# Fitting a nanobody to the ribonuclease P protein

A surface rich in lysine and arginine is awkward to grip. Those side chains are flexible and well hydrated, and a binder has to accommodate them while reaching the nonpolar groups nearby. Our target, the ribonuclease P protein component from Eubacteriales, poses this problem at a site built from helices, strands and loops.

The target sequence: MQKKYLIKKNSDYRKVYNKGISLSNRYTVIFVYKNNLNLKRLGFSVSKKIGKAVRRNFVRRRMKEICRLNKDWFLNGYDYIFIARKGIDEISYKALKNGMEKLAYRISKHITRET

The starting nanobody: EVQLVESGGGLVQAGGSLRLSCAASGSPLSTFGNRWYRQAPGKQRELVASIFIGGTTYYVDSVKGRFTISRDNAENTLYLQMNSLKPEDTAVYYCWDFDKDYGAEMYWGQGTQVTVSS

A model of the two together, with the target as the first chain:
């Protein structure tokens, strides 16, 4: 995934966490907040409860790849953060992808209703 | 596991004030972030105010200048001071705690009713 589509600064993460709309399913949490850019940007967070660094990096890379291949799920002008929940390392790629897709559509519906 | 109990709701005249409390038990409130949400009849639950680690706060526009979120770590309690109340503020108010670093668990209180009469 190109660097321009990634949230880099901790202050930008904190802004989304503090001000953003949030939804969750069993394995992931999503936060979203407007940005002042003509881009969609993505962030990923994996809790230490998921496991050791190798396992956390596996989960992070898998979420990144799903989003890289499915950028049309996301609206330009918004920062999206996916947070991994307990058990996410034990489900299939397909199950994770389907769950993330449903969350992305649900949260985009919230955004468009507010405009 | 944290349990959250809201209190301080009730019936109040427009222009009045209420202070909501959210007492945490079983575990401390997380250090990451806390929010108040509200849900009016027939509407979706909406964010009202947030307090983030380090004390940074956020308010939705409809409550700015009227509502104040705060946290008392010694009493393990989250507060919402609501001033200049309007009938539009009528809702069930929910306390929310997010434990980002320990499994990304979200904890909700059961809610407290706030009713503002004209």
């Amino acid at each position: 995934m190109q660097k321009k589509y990634l949230i880099k600064k901790n202050s930008d993460y904190r802004k989304v966490y503090n001000k953003g709309i949030s939804l969750s399913n069993r394995y992931t949490v999503i936060f979203v907040y407007k940005n002042n850019l003509n881009l969609k940007r993505l962030g990923f967070s994996v809790s230490k409860k998921i496991g050791k660094a190798v396992r956390r990096n596996f989960v992070r890379r898998r979420m990144k790849e799903i989003c890289r291949l499915n950028k049309d799920w996301f609206l330009n002008g918004y920062d999206y953060i996916f947070i991994a929940r307990k058990g996410i390392d034990e489900i299939s790629y397909k199950a994770l992808k389907n769950g993330m897709e449903k969350l992305a559509y649900r949260i985009s519906k919230h955004i468009t209703r507010e405009t | 596991e944290v349990q959250l109990v809201e209190s301080g709701g009730g019936l109040v005249q427009a222009g009045g004030s209420l202070r909501l409390s959210c007492a945490a038990s079983g575990s401390p409130l997380s250090t990451f972030g806390n929010r108040w949400y509200r849900q009016a009849p027939g509407k979706q639950r909406e964010l009202v105010a947030s307090i983030f680690i380090g004390g940074t706060t956020y308010y939705v526009d409809s409550v700015k200048g009227r509502f104040t979120i705060s946290r008392d770590n010694a009493e393990n309690t989250l507060y919402l001071q609501m001033n200049s109340l309007k009938p539009e503020d009528t809702a069930v108010y929910y306390c929310w705690d997010f434990d980002k670093d320990y499994g990304a668990e979200m904890y909700w209180g059961q809610g407290t009713q706030v009713t503002v009469s004209s």

Residues are numbered sequentially along each chain, without an antibody numbering scheme. All structures and binding effects here are computed, not measured. Each candidate makes one edit to the best design so far.

## F52L

The binder's F52, in CDR2, rests against R14, Y17 and N18 on a target helix. Does leucine here weaken binding?

No, predicted binding is far better, and the edit is carried forward. L52 keeps the same partners, while the binder's S50 and Y58 gain a hydrogen bond and a contact, respectively, with the target's N18. A smaller nonpolar side chain probably lets the loop settle closer.

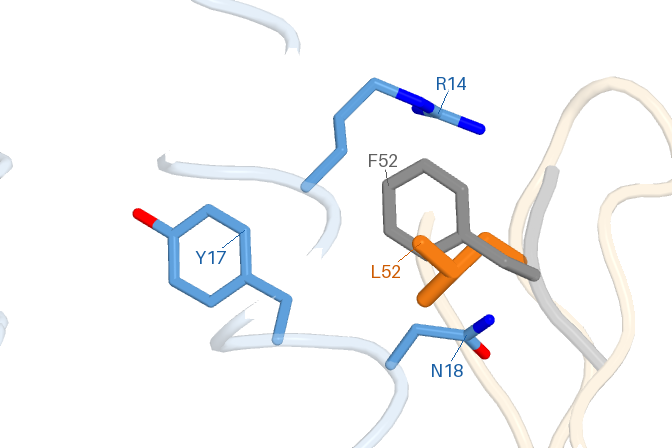
F52L beside the target's R14, Y17 and N18, with the old side chain gray, the new one orange and target residues blue. Throughout, dashed lines are the polar contacts of just the one model drawn; the text counts only contacts that most of the models share.

## Y58L

Also in CDR2, the binder's Y58 lies against the target's N18 and K19. Does leucine improve the design?

It appears not: predicted binding is far worse, with no reliable placement on the target. Leucine may lack the broad face that tyrosine offers these residues.

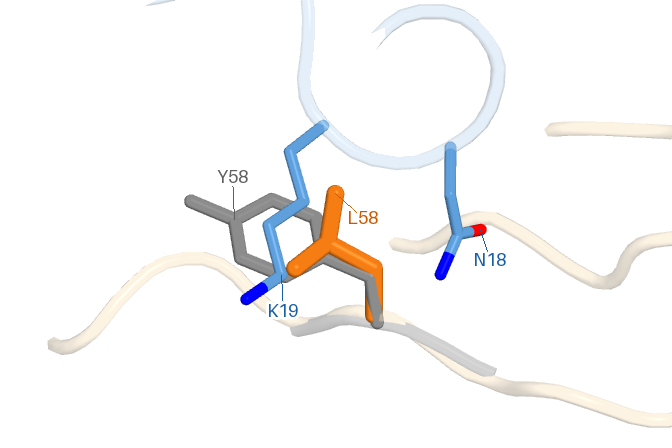
Y58L laid onto the earlier design's pose, with the target's N18 and K19.

## L52N

The binder's L52 touches the target's R14, Y17 and N18. What follows from asparagine, similar in size but polar?

Predicted binding drops sharply, and the complex becomes uncertain. Compactness alone seems insufficient, perhaps because an amide is costly to bury here.

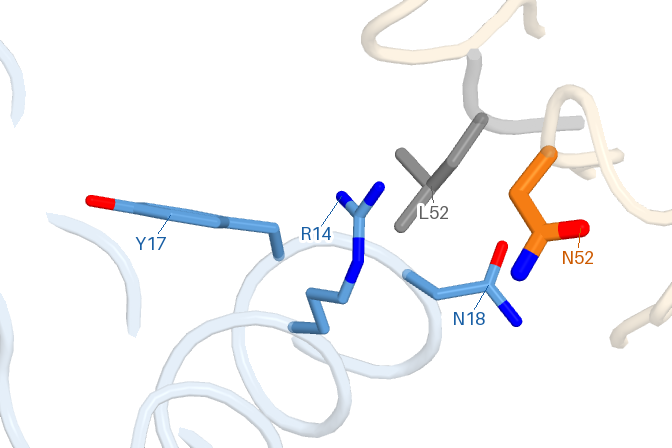
L52N with the target's R14, Y17 and N18.

## F98R

In CDR3, the binder's F98 covers V29, F31 and I83 on the target's strands. Does the arginine variant bind less well?

Yes, far less well in the prediction, which finds no convincing arrangement. Pressing a charge against three hydrophobic residues is a likely cause.

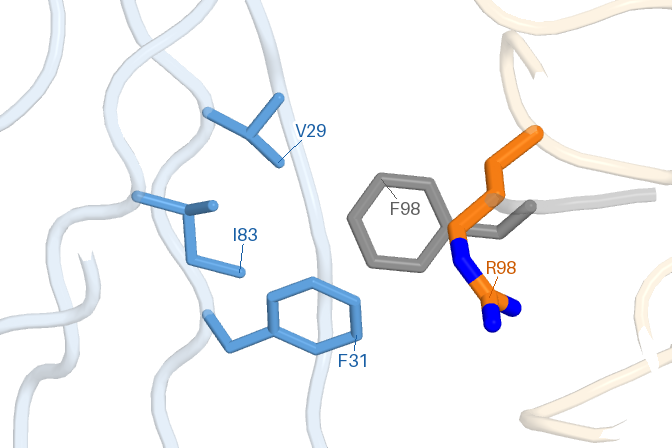
F98R laid onto the earlier design's pose, with the target's V29, F31 and I83.

## K100N

The binder's K100, in CDR3, leans on the target's Y17 and I83. Is asparagine an improvement?

Apparently not. Computed binding worsens greatly, and the binder's position is unclear. Lysine's long hydrocarbon stem can lie along nonpolar neighbors, something a short amide probably cannot match.

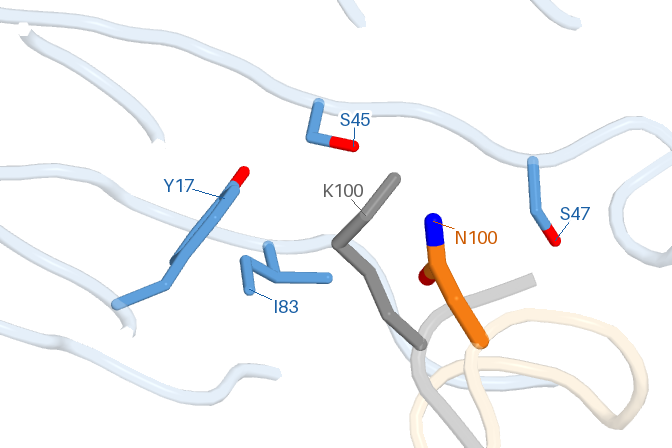
K100N with the target's Y17, S45, S47 and I83.

## F98V

Back at the binder's F98, which meets the target's V29, F31 and I83, what does a small hydrophobic valine do?

It greatly reduces predicted binding, leaving no dependable pose. Together with the arginine result, this suggests the patch needs a side chain both nonpolar and large.

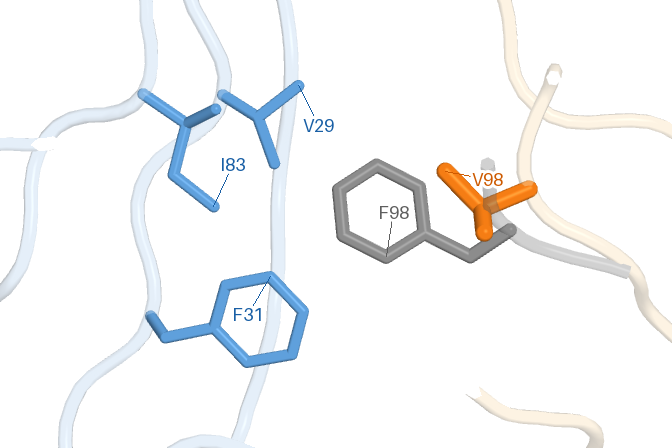
F98V laid onto the earlier design's pose, with the target's V29, F31 and I83.

## Y58R

Arginine now replaces the binder's Y58, the ring against the target's N18 and K19. Does binding suffer?

Yes, heavily, according to the prediction, and no clear binding mode emerges. Repulsion from K19 may contribute, but neutral leucine also fares badly, so losing the tyrosine is the simpler explanation.

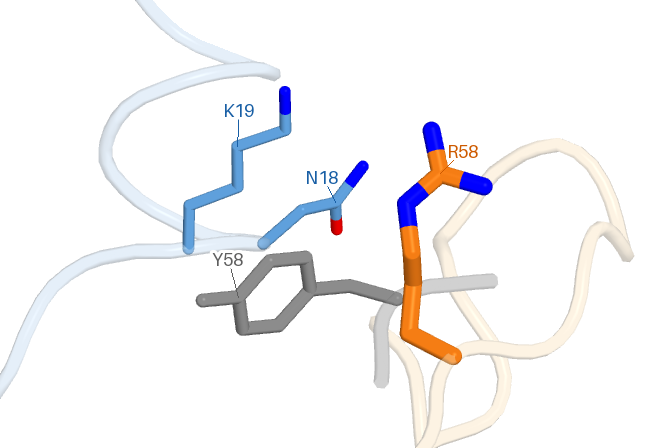
Y58R with the target's N18 and K19.

## K100I

Does the design gain from isoleucine at the binder's K100, beside the target's Y17 and I83?

It seems not, as predicted binding is plainly worse. I100 still reaches both residues, which supports a role for nonpolar contact. Lysine's length, flexibility or charge may supply something that both replacements lack.

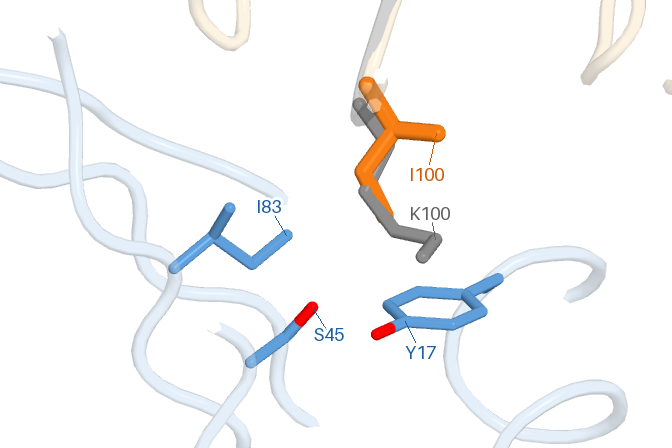
K100I with the target's Y17, S45 and I83.

## I51Y

The binder's I51, in CDR2, only grazes the target's N18. How does tyrosine affect binding?

Modelled binding falls steeply, and the binder cannot be placed with confidence. So faint a contact does not explain this. The position usually faces a nanobody's core, where a ring could distort CDR2.

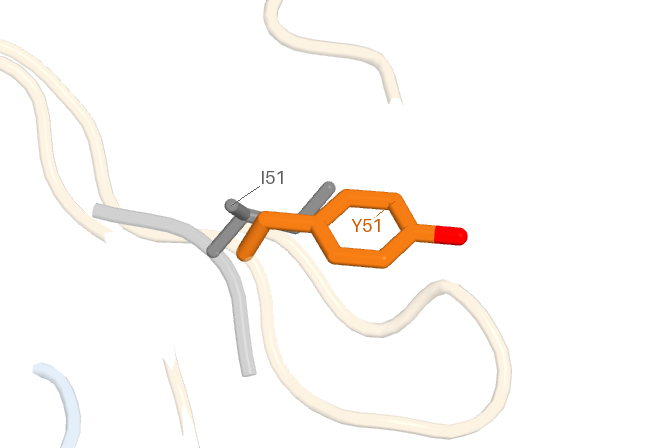
A close-up of I51Y, with no target residue near enough to be drawn.

## W96F

At the base of CDR3, the binder's W96 just brushes the target's F31. Is binding weaker with phenylalanine?

Yes, it is predicted to be far weaker, with no trustworthy docking. The contacts again say little, though tryptophan may brace the surrounding binding surface.

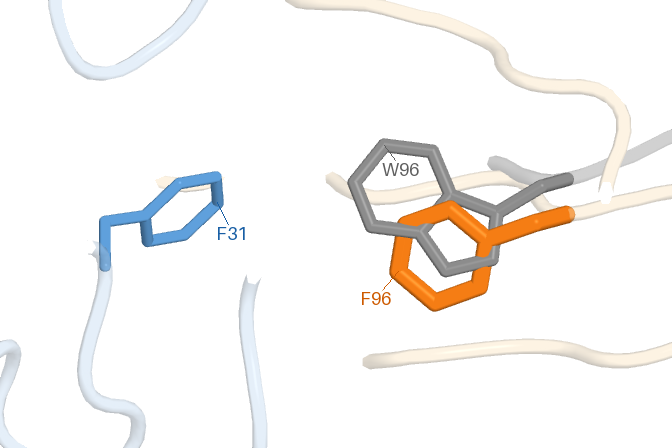
W96F with the target's F31.

## Y102S

The binder's Y102, in CDR3, skims the target's S47 and K49. Does serine make a better binder?

It appears so: predicted binding plainly improves, and the edit is kept. S102 has the same light contacts, while the binder's Q44 gains a hydrogen bond to the target's R113. Removing a poorly used ring may let the nanobody shift slightly.

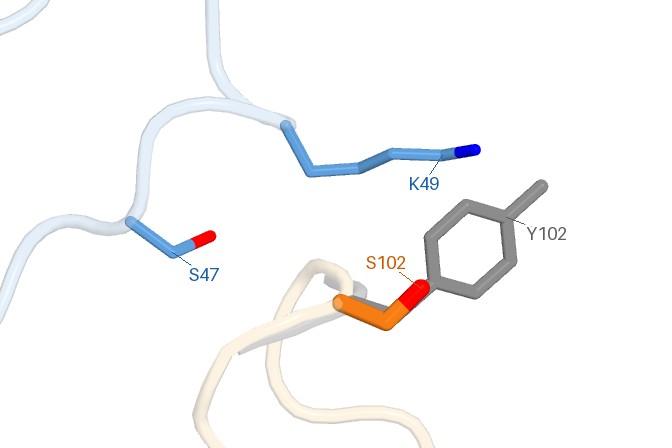
Y102S with the target's S47 and K49.

## S102R

The binder's S102 sits at the fringe of the target's S47 and K49. What difference does arginine make?

Predicted binding is about the same, so serine stays. R102 hardly engages either residue and may point into solvent. The earlier gain therefore seems to reflect losing tyrosine more than any need for a small residue.

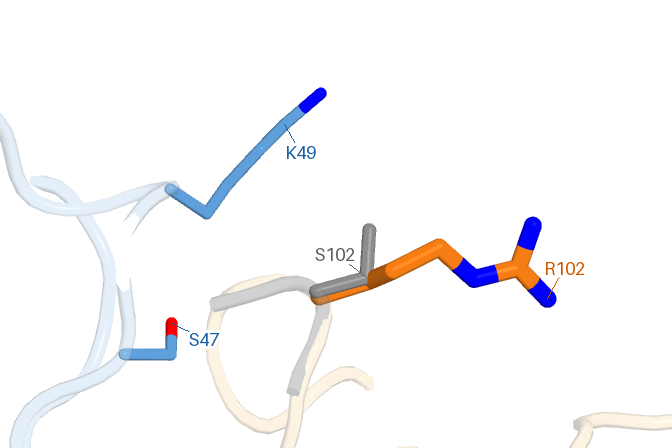
S102R with the target's S47 and K49.

## R35L

The binder's R35, in CDR1, hydrogen-bonds to the target backbone at Y17 and G20. Does the leucine variant bind less well?

Yes, computed binding is far poorer, and the pose is unresolved. Arginine can donate hydrogen bonds to exposed carbonyls at a helix end, and leucine's inability to do so probably removes an anchor.

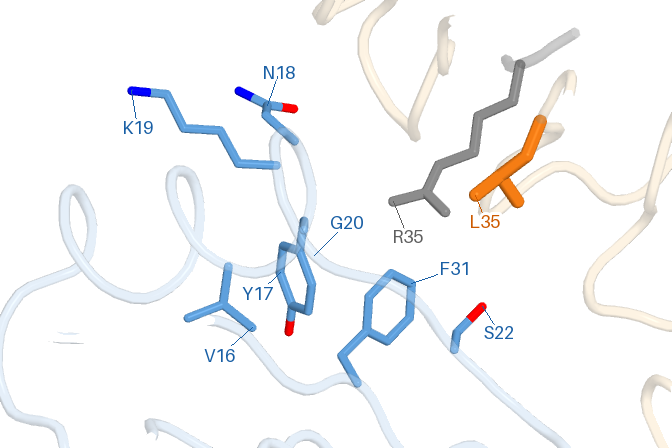
R35L with the target's V16, Y17, N18, K19, G20, S22 and F31.

## L52Y

In the best design so far, the binder's L52 contacts the target's R14 and N18. Does tyrosine help?

Apparently not, since predicted binding plainly declines. Y52 meets Y17 and N18 instead. The binder also loses hydrogen bonds from its Q44 to the target's R113 and from its I53 backbone to the target's R14. Like the original phenylalanine, this ring may be too bulky.

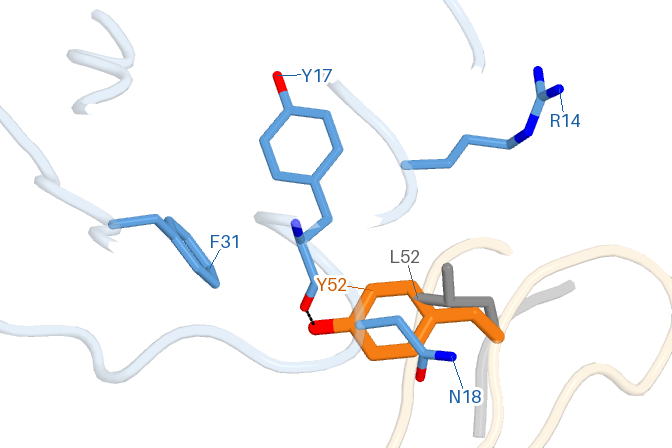
L52Y with the target's R14, Y17, N18 and F31.

## G33L

The binder's G33, in CDR1, has no lasting contact with the target. What does adding a leucine side chain do?

It plainly enhances predicted binding, and the edit is carried forward. L33 nestles against the target's Y17 and F31. Filling the space beside these rings seems to outweigh a lost hydrogen bond between the binder's S50 and the target's N18.

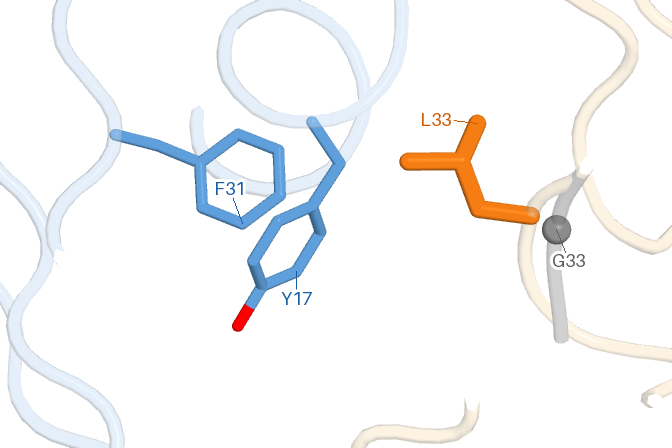
G33L with the target's Y17 and F31.

## T57L

The binder's T57, in CDR2, makes glancing contact with the target's N18. Does leucine bind less well than threonine here?

Yes, predicted binding is far worse, and L57 finds no steady partner. The binder's I53 gains contacts with the target's R14 and Y17, and its backbone hydrogen bond moves from R14 to N18. Meanwhile, the binder's L52 loses the target's R14, and its Y58 loses N18. CDR2 seems to shift into a poorer fit.

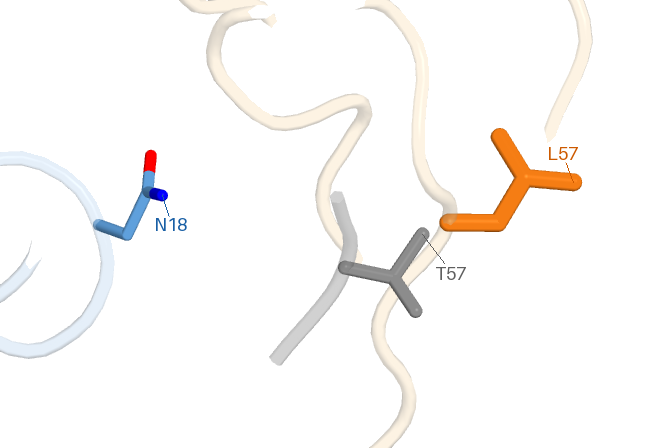
T57L with the target's N18.

## The best design

The best design overall combines F52L, Y102S and G33L. It is predicted to bind far better than the starting nanobody, with a confidently modelled interface.

Its sequence: EVQLVESGGGLVQAGGSLRLSCAASGSPLSTFLNRWYRQAPGKQRELVASILIGGTTYYVDSVKGRFTISRDNAENTLYLQMNSLKPEDTAVYYCWDFDKDSGAEMYWGQGTQVTVSS

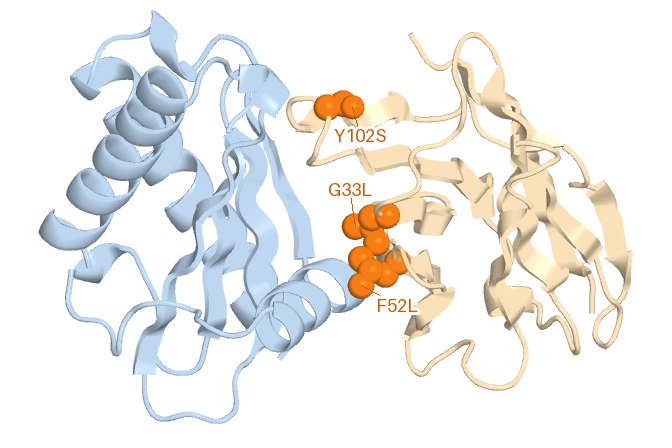
The whole final complex, with the target pale blue, the binder pale orange and side chains that differ from the start as orange spheres.

## What this target wants

The predictions favor nonpolar cover for the target's Y17, V29, F31 and I83. On the binder, that means a large hydrophobic ring at 98, leucine at 33 and lysine's long stem at 100, with F32 and M106 adding contacts that no candidate tests.

Along the target's helix, they favor a compact hydrophobic residue at binder position 52, tyrosine at 58 and arginine at 35 for backbone hydrogen bonds. The final model also has an untested salt bridge from the binder's E105 to the target's K86, while binder position 102 accepts serine or arginine in preference to tyrosine.

They disfavor a ring or an amide at binder position 52, a small or charged residue at 98, and shorter side chains at 100. The binder's I51, T57 and W96 also look best left alone: each touches the target only lightly, yet the one replacement tried at each carries a large predicted cost.